# Fitting a nanobody to the strands of an FHA domain

How can a binder cover exposed hydrophobic side chains when a charged lysine lies among them? The nonpolar surface calls for close packing, while the lysine needs polar partners to replace any water it loses. That is the problem posed by this site on an FHA domain-containing protein from Chitinophaga.

The target sequence, which may be one domain of the protein: MEKIATPIGIRLTNKVTNRYFELKFFNAAHFGREKMGKSIFNDNSISRNHCMIKLIKDDYWVVDVGSTYGTFVEVDGEDIACTSLVQLQNGGTLKLATIPFLVEYIY

The starting binder, a nanobody of 116 residues: QVQLQESGGGLVQAGGSLRLSCVASGRLSGISFTVWFRQAPGKERKFVAAIDEEFIVYAESVKGRFTISRDNAKNTVHLQMNSLKPEDTAVYYCHSSDDDSGDEYWGKGTQVTVSS

Predicted starting complex, target first:
Amino acid sequence: MEKIATPIGIRLTNKVTNRYFELKFFNAAHFGREKMGKSIFNDNSISRNHCMIKLIKDDYWVVDVGSTYGTFVEVDGEDIACTSLVQLQNGGTLKLATIPFLVEYIY
Amino acid sequence: QVQLQESGGGLVQAGGSLRLSCVASGRLSGISFTVWFRQAPGKERKFVAAIDEEFIVYAESVKGRFTISRDNAKNTVHLQMNSLKPEDTAVYYCHSSDDDSGDEYWGKGTQVTVSS
């Protein structure tokens, strides 16, 4: 086995504070204030259960699960609301409410 | 080819119940993740509930009222909707994905109308 093509988790780095959260998970996980901890946020705008991230094939996808202020993925400088499943790019930006996170796949 | 078909929608009084079904047919290996979405007229489609082998998730607005379940023998996912409110009025869609291929499948939707 020379190369791992399927990720085993996600690292989210707050792009303003540079604090980060990592989670290794099989298949799917909730993300939000409950799991990630308050210390990586600027305020309480992030819901306890804000979004779900799901592995499909080799990529992560995100959907908002009823957060107060929404979940967004930035594509080409524009925010795409995650009202359906939206693909997370490795190296891309996920916004929980207005808080931007660098997305990194863990292998 | 996998096809999804919703059923069980209809007209019901506020406080009533409906049970939606999403039946998958065709070649079904790898389908484990199923999501219910709903879309009210003039509004964006919104998440309702999801089920996976390890995981059940509800939108906050439906917690305690809706229950998602799976019958693997019949390749069917159910959404039991209790204590219905007029705000639950929408077309309900099921969506599934194949974890191995990445293929996505959508049903055509079933109308739920809750009268006050």

Every structure and every effect on binding described here is computed by a predictive model, not measured. Numbering is sequential along each chain and follows no antibody scheme. Each variant is made from the current lead, the best design so far, and compared with it.

## The surroundings of target K54

In the starting model, binder D52 and D99 form salt bridges with target K54, while binder F33 lies against that lysine and target M52. Framework residues F37 and F47 of the nanobody cover target V63.

The first variant combines E to R at position 54 with D to E at position 99. Binder E54, in CDR2, only grazes target F26 and N27, whereas D99, in CDR3, has its salt bridge and a backbone hydrogen bond to target K57. The pair is predicted to be severely damaging. The model cannot place the nanobody reliably, and either the charge reversal or the longer acid could be responsible.

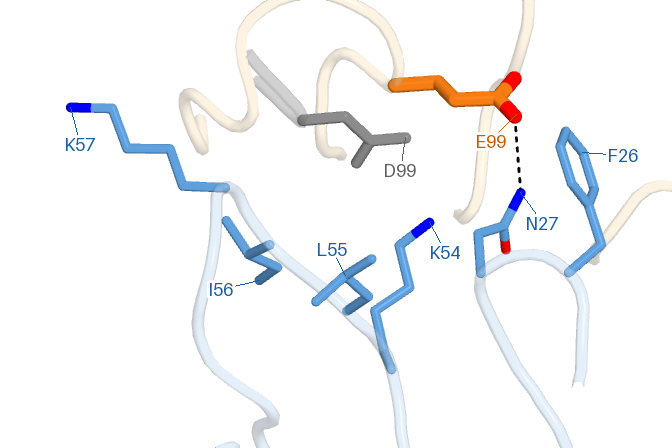
D to E at binder position 99, with the old side chain gray, the new one orange and target residues, including K54 and K57, blue. Each close-up shows one of several predicted models, with close polar atoms joined by dashes; the description keeps to bonds found in a majority of the models.

Next comes D to E at position 52, where the aspartate pairs with target K54 and hydrogen-bonds to target N27. This edit is predicted to be harmless but brings no gain, so it is not kept. Glutamate preserves both interactions and leans on N27, suggesting room for an extra methylene.

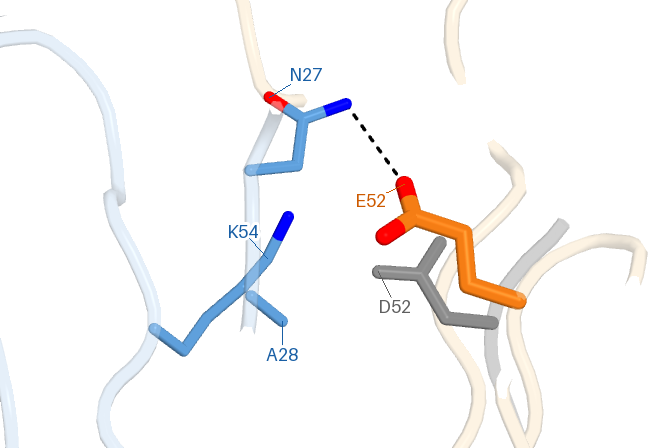
D to E at position 52, beside target N27, A28 and K54.

## CDR2, CDR1 and the patch at target M52

A to F at position 50 arrives with A to S at position 59. Binder A50 sits against target M52, and A59 brushes target V65. The variant underperforms badly in silico, with no dependable binding geometry. A phenyl ring may not fit where a methyl group meets the target, although the edits are not tested separately.

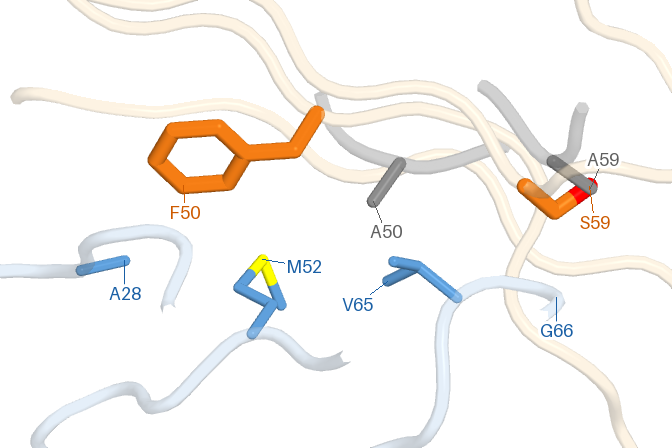
A to F at position 50 and A to S at position 59, near target M52 and V65.

D to E at position 52 returns, now with Y to D at position 58. The old aspartate engages target N27 and K54, while the tyrosine just reaches target V65. The combination is predicted to be harmful, and its placement is uncertain. Since the glutamate is tolerated alone, suspicion falls on position 58, perhaps because it adds charge near a nonpolar surface.

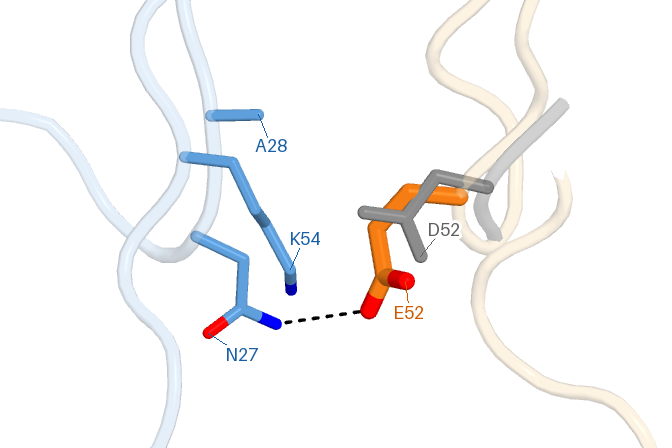
D to E at position 52 in this variant, with target N27, A28 and K54.

Another variant joins F to Q at position 33 with A to M at position 59. The binder's phenylalanine covers target M52 and K54, and its alanine lies at the edge of target V65. The prediction is heavy damage, with no trustworthy arrangement of the complex. Putting a polar amide over the methionine is a plausible cause, but the added bulk at 59 may contribute.

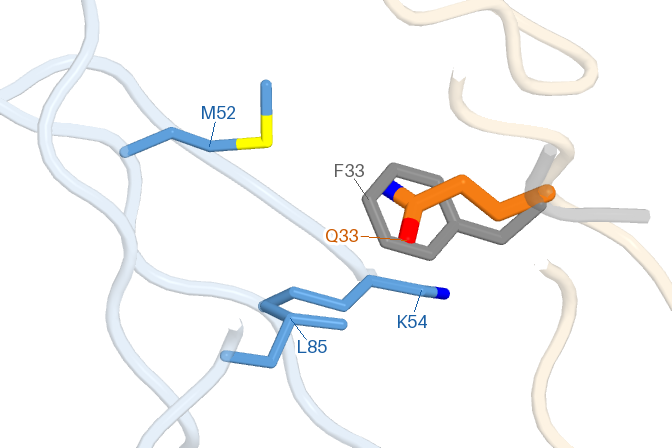
F to Q at position 33, with the variant laid onto the earlier design's pose beside target M52, K54 and L85.

Still on the starting design, E to G at position 53 is paired with F to L at position 55. Binder E53 has no lasting target contact, and F55 rests on target A28 and M52. This variant outperforms the start by a wide margin in silico and becomes the current lead.

The leucine keeps the contact with A28 only. Elsewhere, binder E60 gains a hydrogen bond to target N49, and binder H95 meets target L85. Binder D52 settles against target K54 while losing its bond to target N27. Glycine's flexibility or leucine's smaller size may let the nanobody seat differently, but neither edit can take sole credit.

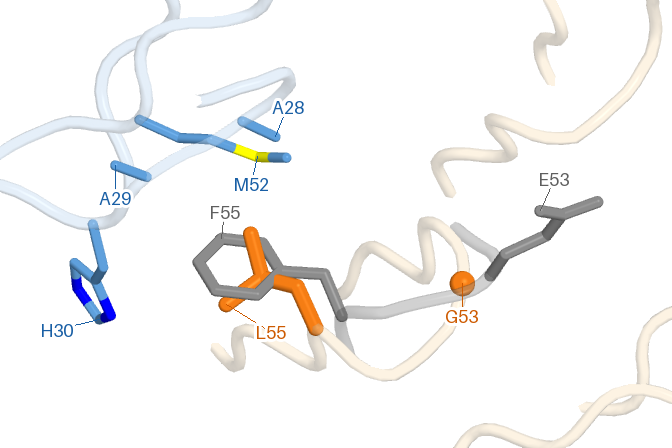
F to L at position 55 and E to G at position 53, with target A28, A29, H30 and M52.

F to L at position 33 comes with D to Y at position 100. In the current lead, F33 contacts target M52, K54 and L85, while D100 skims target K57. The edits are predicted to be advantageous, and both are carried forward. Leucine still covers M52 and K54, and neighboring binder S32 gains a hydrogen bond to the lysine, although the packing just gained by binder D52 and H95 is lost. The tyrosine remains peripheral. A smaller hydrophobe may give the serine better access, though removing a charge at 100 could also matter.

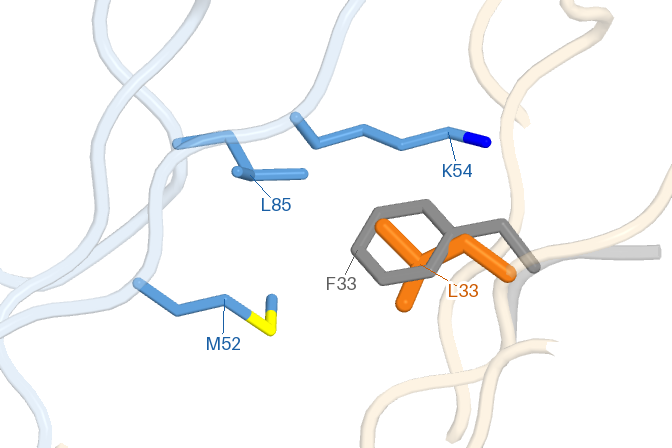
F to L at position 33, against target M52, K54 and L85.

The next edits are L to S at position 55 and Y to T at position 58. Binder L55 now lies on target A28 and A29, and Y58 lightly touches target V65. The pair is predicted to be tolerated, without benefit, and the current lead stays. Serine hydrogen-bonds to the backbone of A28, as does binder D52, while threonine makes no steady contact. The new polar bonds may offset the lost packing.

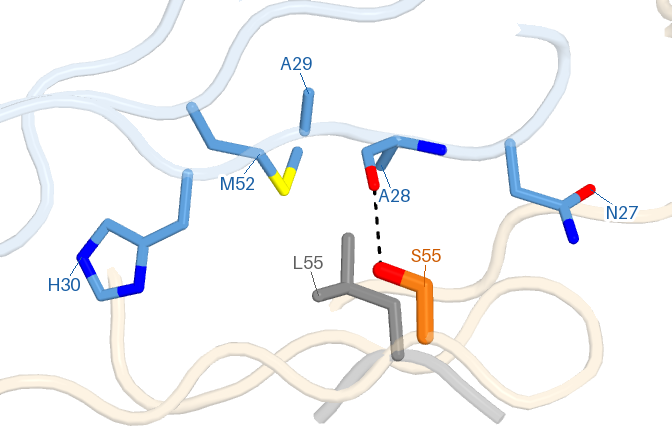
L to S at position 55, near target N27, A28, A29 and H30.

## CDR3 beside target I56 and W61

E to Q at position 104 alters a binder residue that scarcely reaches target W61. The edit is predicted to be helpful and joins the current lead. Glutamine rests against the tryptophan, binder H95 regains target L85, and binder W106 meets target S84. The likely reason is that a neutral amide costs less to remove from water than a carboxylate of similar shape.

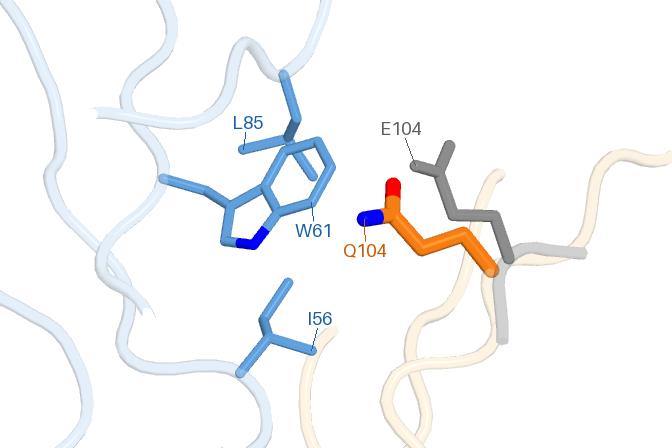
E to Q at position 104, with target I56, W61 and L85.

D to W at position 98 is combined with Y to D at position 100. The old residues make only glancing contact with target I56 and K57, respectively. In silico, the variant underperforms the current lead and is dropped. Both replacements stay marginal, and binder Q104 even gains contact with I56, so the contacts do not explain the decline.

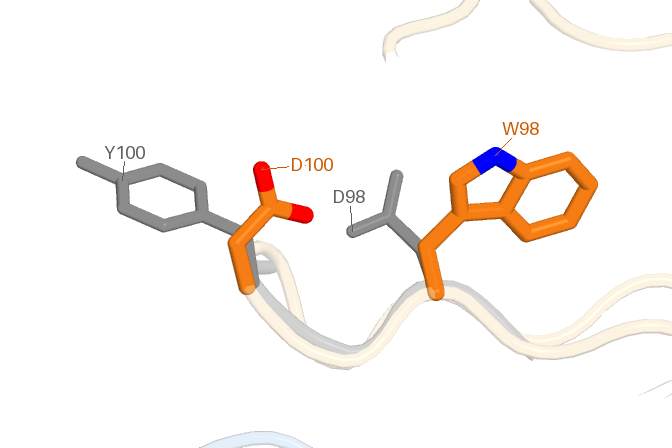
D to W at position 98 and Y to D at position 100, with no target residue close enough to be drawn.

S to L at position 97 enlarges a side chain that sits against target I56. This is predicted to be very harmful. Leucine reaches both I56 and target L85, but binder Q104 loses its packing against target W61. The extra bulk probably displaces part of CDR3, showing how one new hydrophobic contact can cost another.

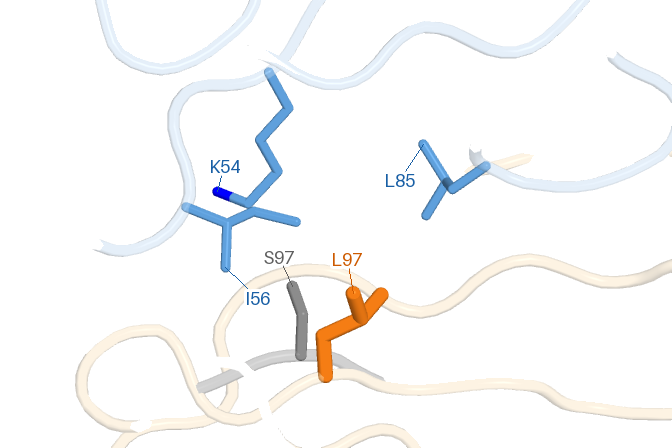
S to L at position 97, among target K54, I56 and L85.

## The edge at target A28 and H30

L to F at position 55 is tried with A to P at position 59. The leucine contacts target A28 and A29, and the alanine grazes target V65. The variant performs about level with the current lead in silico and is not adopted. Phenylalanine adds contact with target M52, while proline stays at the fringe. This hints that the earlier gain owed something to binder G53, though the background has since changed.

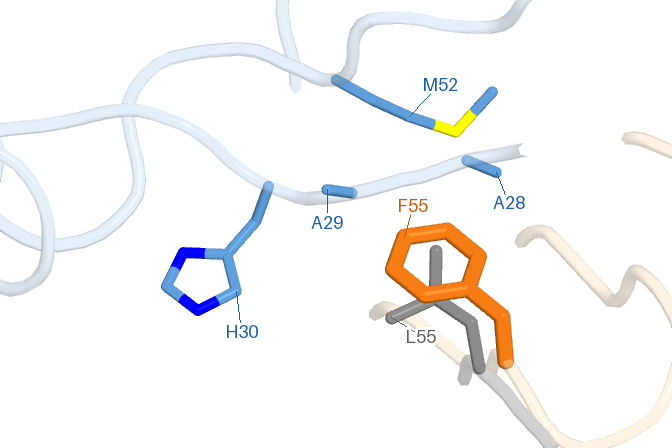
L to F at position 55, with target A28, A29, H30 and M52.

L to D at position 55 accompanies D to Y at position 98, replacing the leucine on target A28 and A29 and an aspartate that brushes target I56. Together they are predicted to be damaging. The new aspartate hydrogen-bonds to target H30, and the tyrosine hardly engages. However, binder F47, A50 and V57 lose contacts with target V63, M52 and V65, respectively. The polar bond may not repay that loosening of the hydrophobic center.

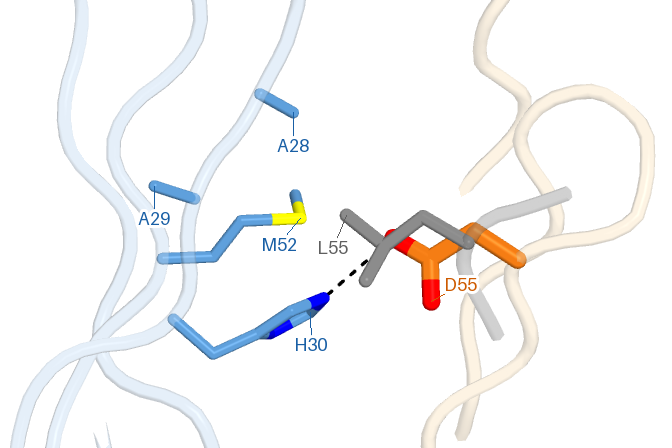
L to D at position 55, beside target A28, A29, H30 and M52.

## CDR3 along target K57

G to T at position 102 adds a side chain where the binder passes lightly by target I56 and K57. The variant strongly underperforms in silico. Threonine contacts target W61, but binder Q104 loses that ring, binder S97 leaves I56, and binder F47 leaves target V63. The loop may need glycine's small size or its backbone freedom.

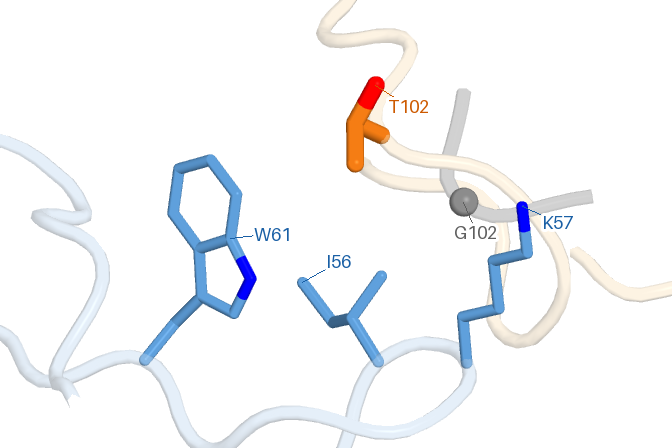
G to T at position 102, near target I56, K57 and W61.

D to Y at position 99 comes with S to Y at position 101. Binder D99 pairs with target K54 and bonds to the backbone of target K57, a residue that S101 only skims. The predicted effect is very damaging. The backbone bond survives and the tyrosine at 101 stays peripheral, but the salt bridge disappears, making its loss the likeliest explanation.

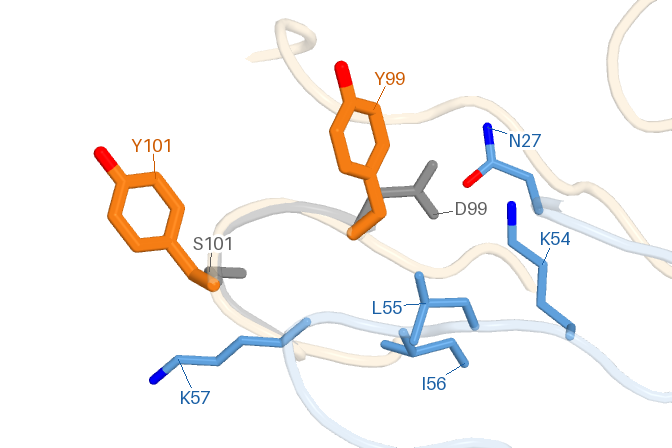
D to Y at position 99 and S to Y at position 101, with target K54, I56 and K57.

## CDR1 and CDR2 from target K54 to V65

D to G at position 52 is paired with L to I at position 55. Binder D52 touches target A28 and forms the other salt bridge to target K54, while the leucine covers target A28 and A29. This variant falls far behind the current lead in silico. Glycine cannot make the bridge, isoleucine retains only A28, and binder H95, Q104 and W106 all lose their packing. Removing the acid may shift the whole nanobody, though the isoleucine could share the blame.

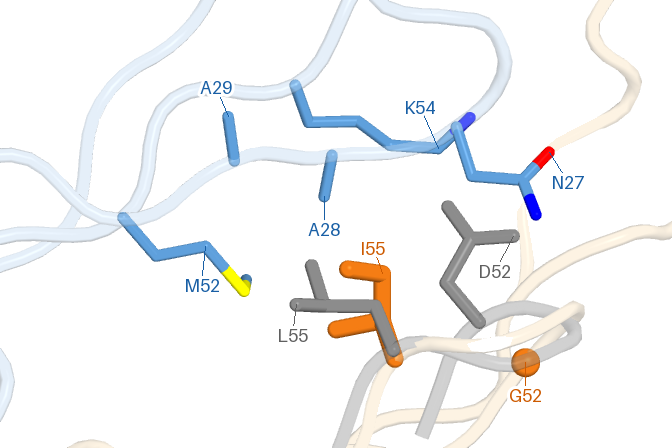
L to I at position 55 and D to G at position 52, with target N27, A28, A29 and K54.

L to V at position 33 and L to S at position 55 shorten two binder leucines, the first on target M52 and K54, the second on target A28 and A29. The result is predicted to be highly harmful. Valine no longer reaches M52, and serine has no stable contact. The lysine also loses its bonds to binder S32, D52 and D99. Because serine at 55 is tolerated in an earlier pairing, valine is the stronger suspect.

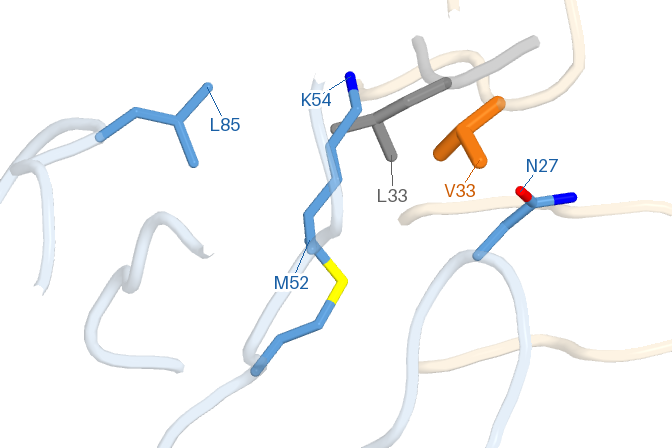
L to V at position 33, with target N27, M52, K54 and L85.

A to V at position 59 changes a residue in faint contact with target V65. It is predicted to be harmless, with no advantage, and is not retained. Valine only brushes target V65 and G66, consistent with a position that has some spare room.

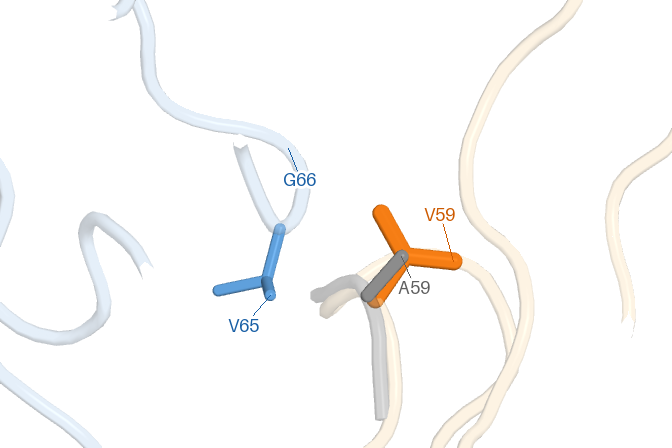
A to V at position 59, beside target V65 and G66.

## The interface as a whole

The best design carries F to L at position 33, E to G at position 53, F to L at position 55, D to Y at position 100 and E to Q at position 104. It far outperforms the start in silico, and its interface is predicted with confidence.

Its sequence: QVQLQESGGGLVQAGGSLRLSCVASGRLSGISLTVWFRQAPGKERKFVAAIDGELIVYAESVKGRFTISRDNAKNTVHLQMNSLKPEDTAVYYCHSSDDYSGDQYWGKGTQVTVSS

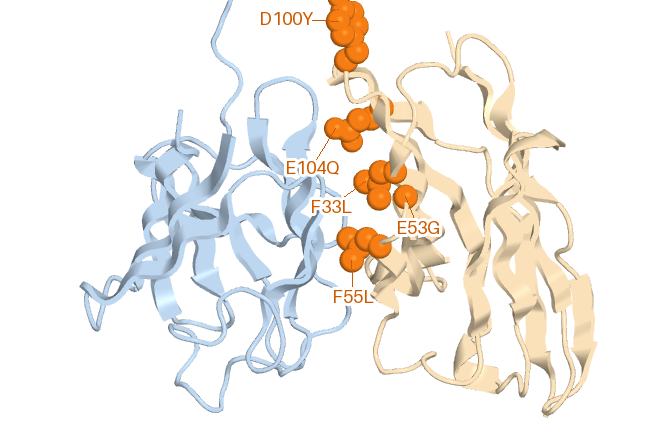
The whole final complex, with the target pale blue, the binder pale orange and side chains that differ from the start as orange spheres.

The predictions favor a binder that surrounds target K54 with acids at positions 52 and 99 and a hydrogen bond from S32. Either acid suits 52, while only aspartate has support at 99. Over target M52, they favor a hydrophobe with leucine's reach at 33 and, probably, a small residue at 50. Binder F37, F47 and V57, never edited, supply nonpolar cover for target V63 and V65.

In CDR3, the models prefer neutral glutamine at 104 against target W61, with serine at 97 and glycine at 102. Positions 55 and 59 allow some variety, while glycine at 53 and tyrosine at 100 are supported only by paired edits. The predictions argue against bulk at 97 or 102 and, less directly, against removing either acid beside the lysine, a short or polar residue at 33, a ring at 50, or a new acid at 55 or 58.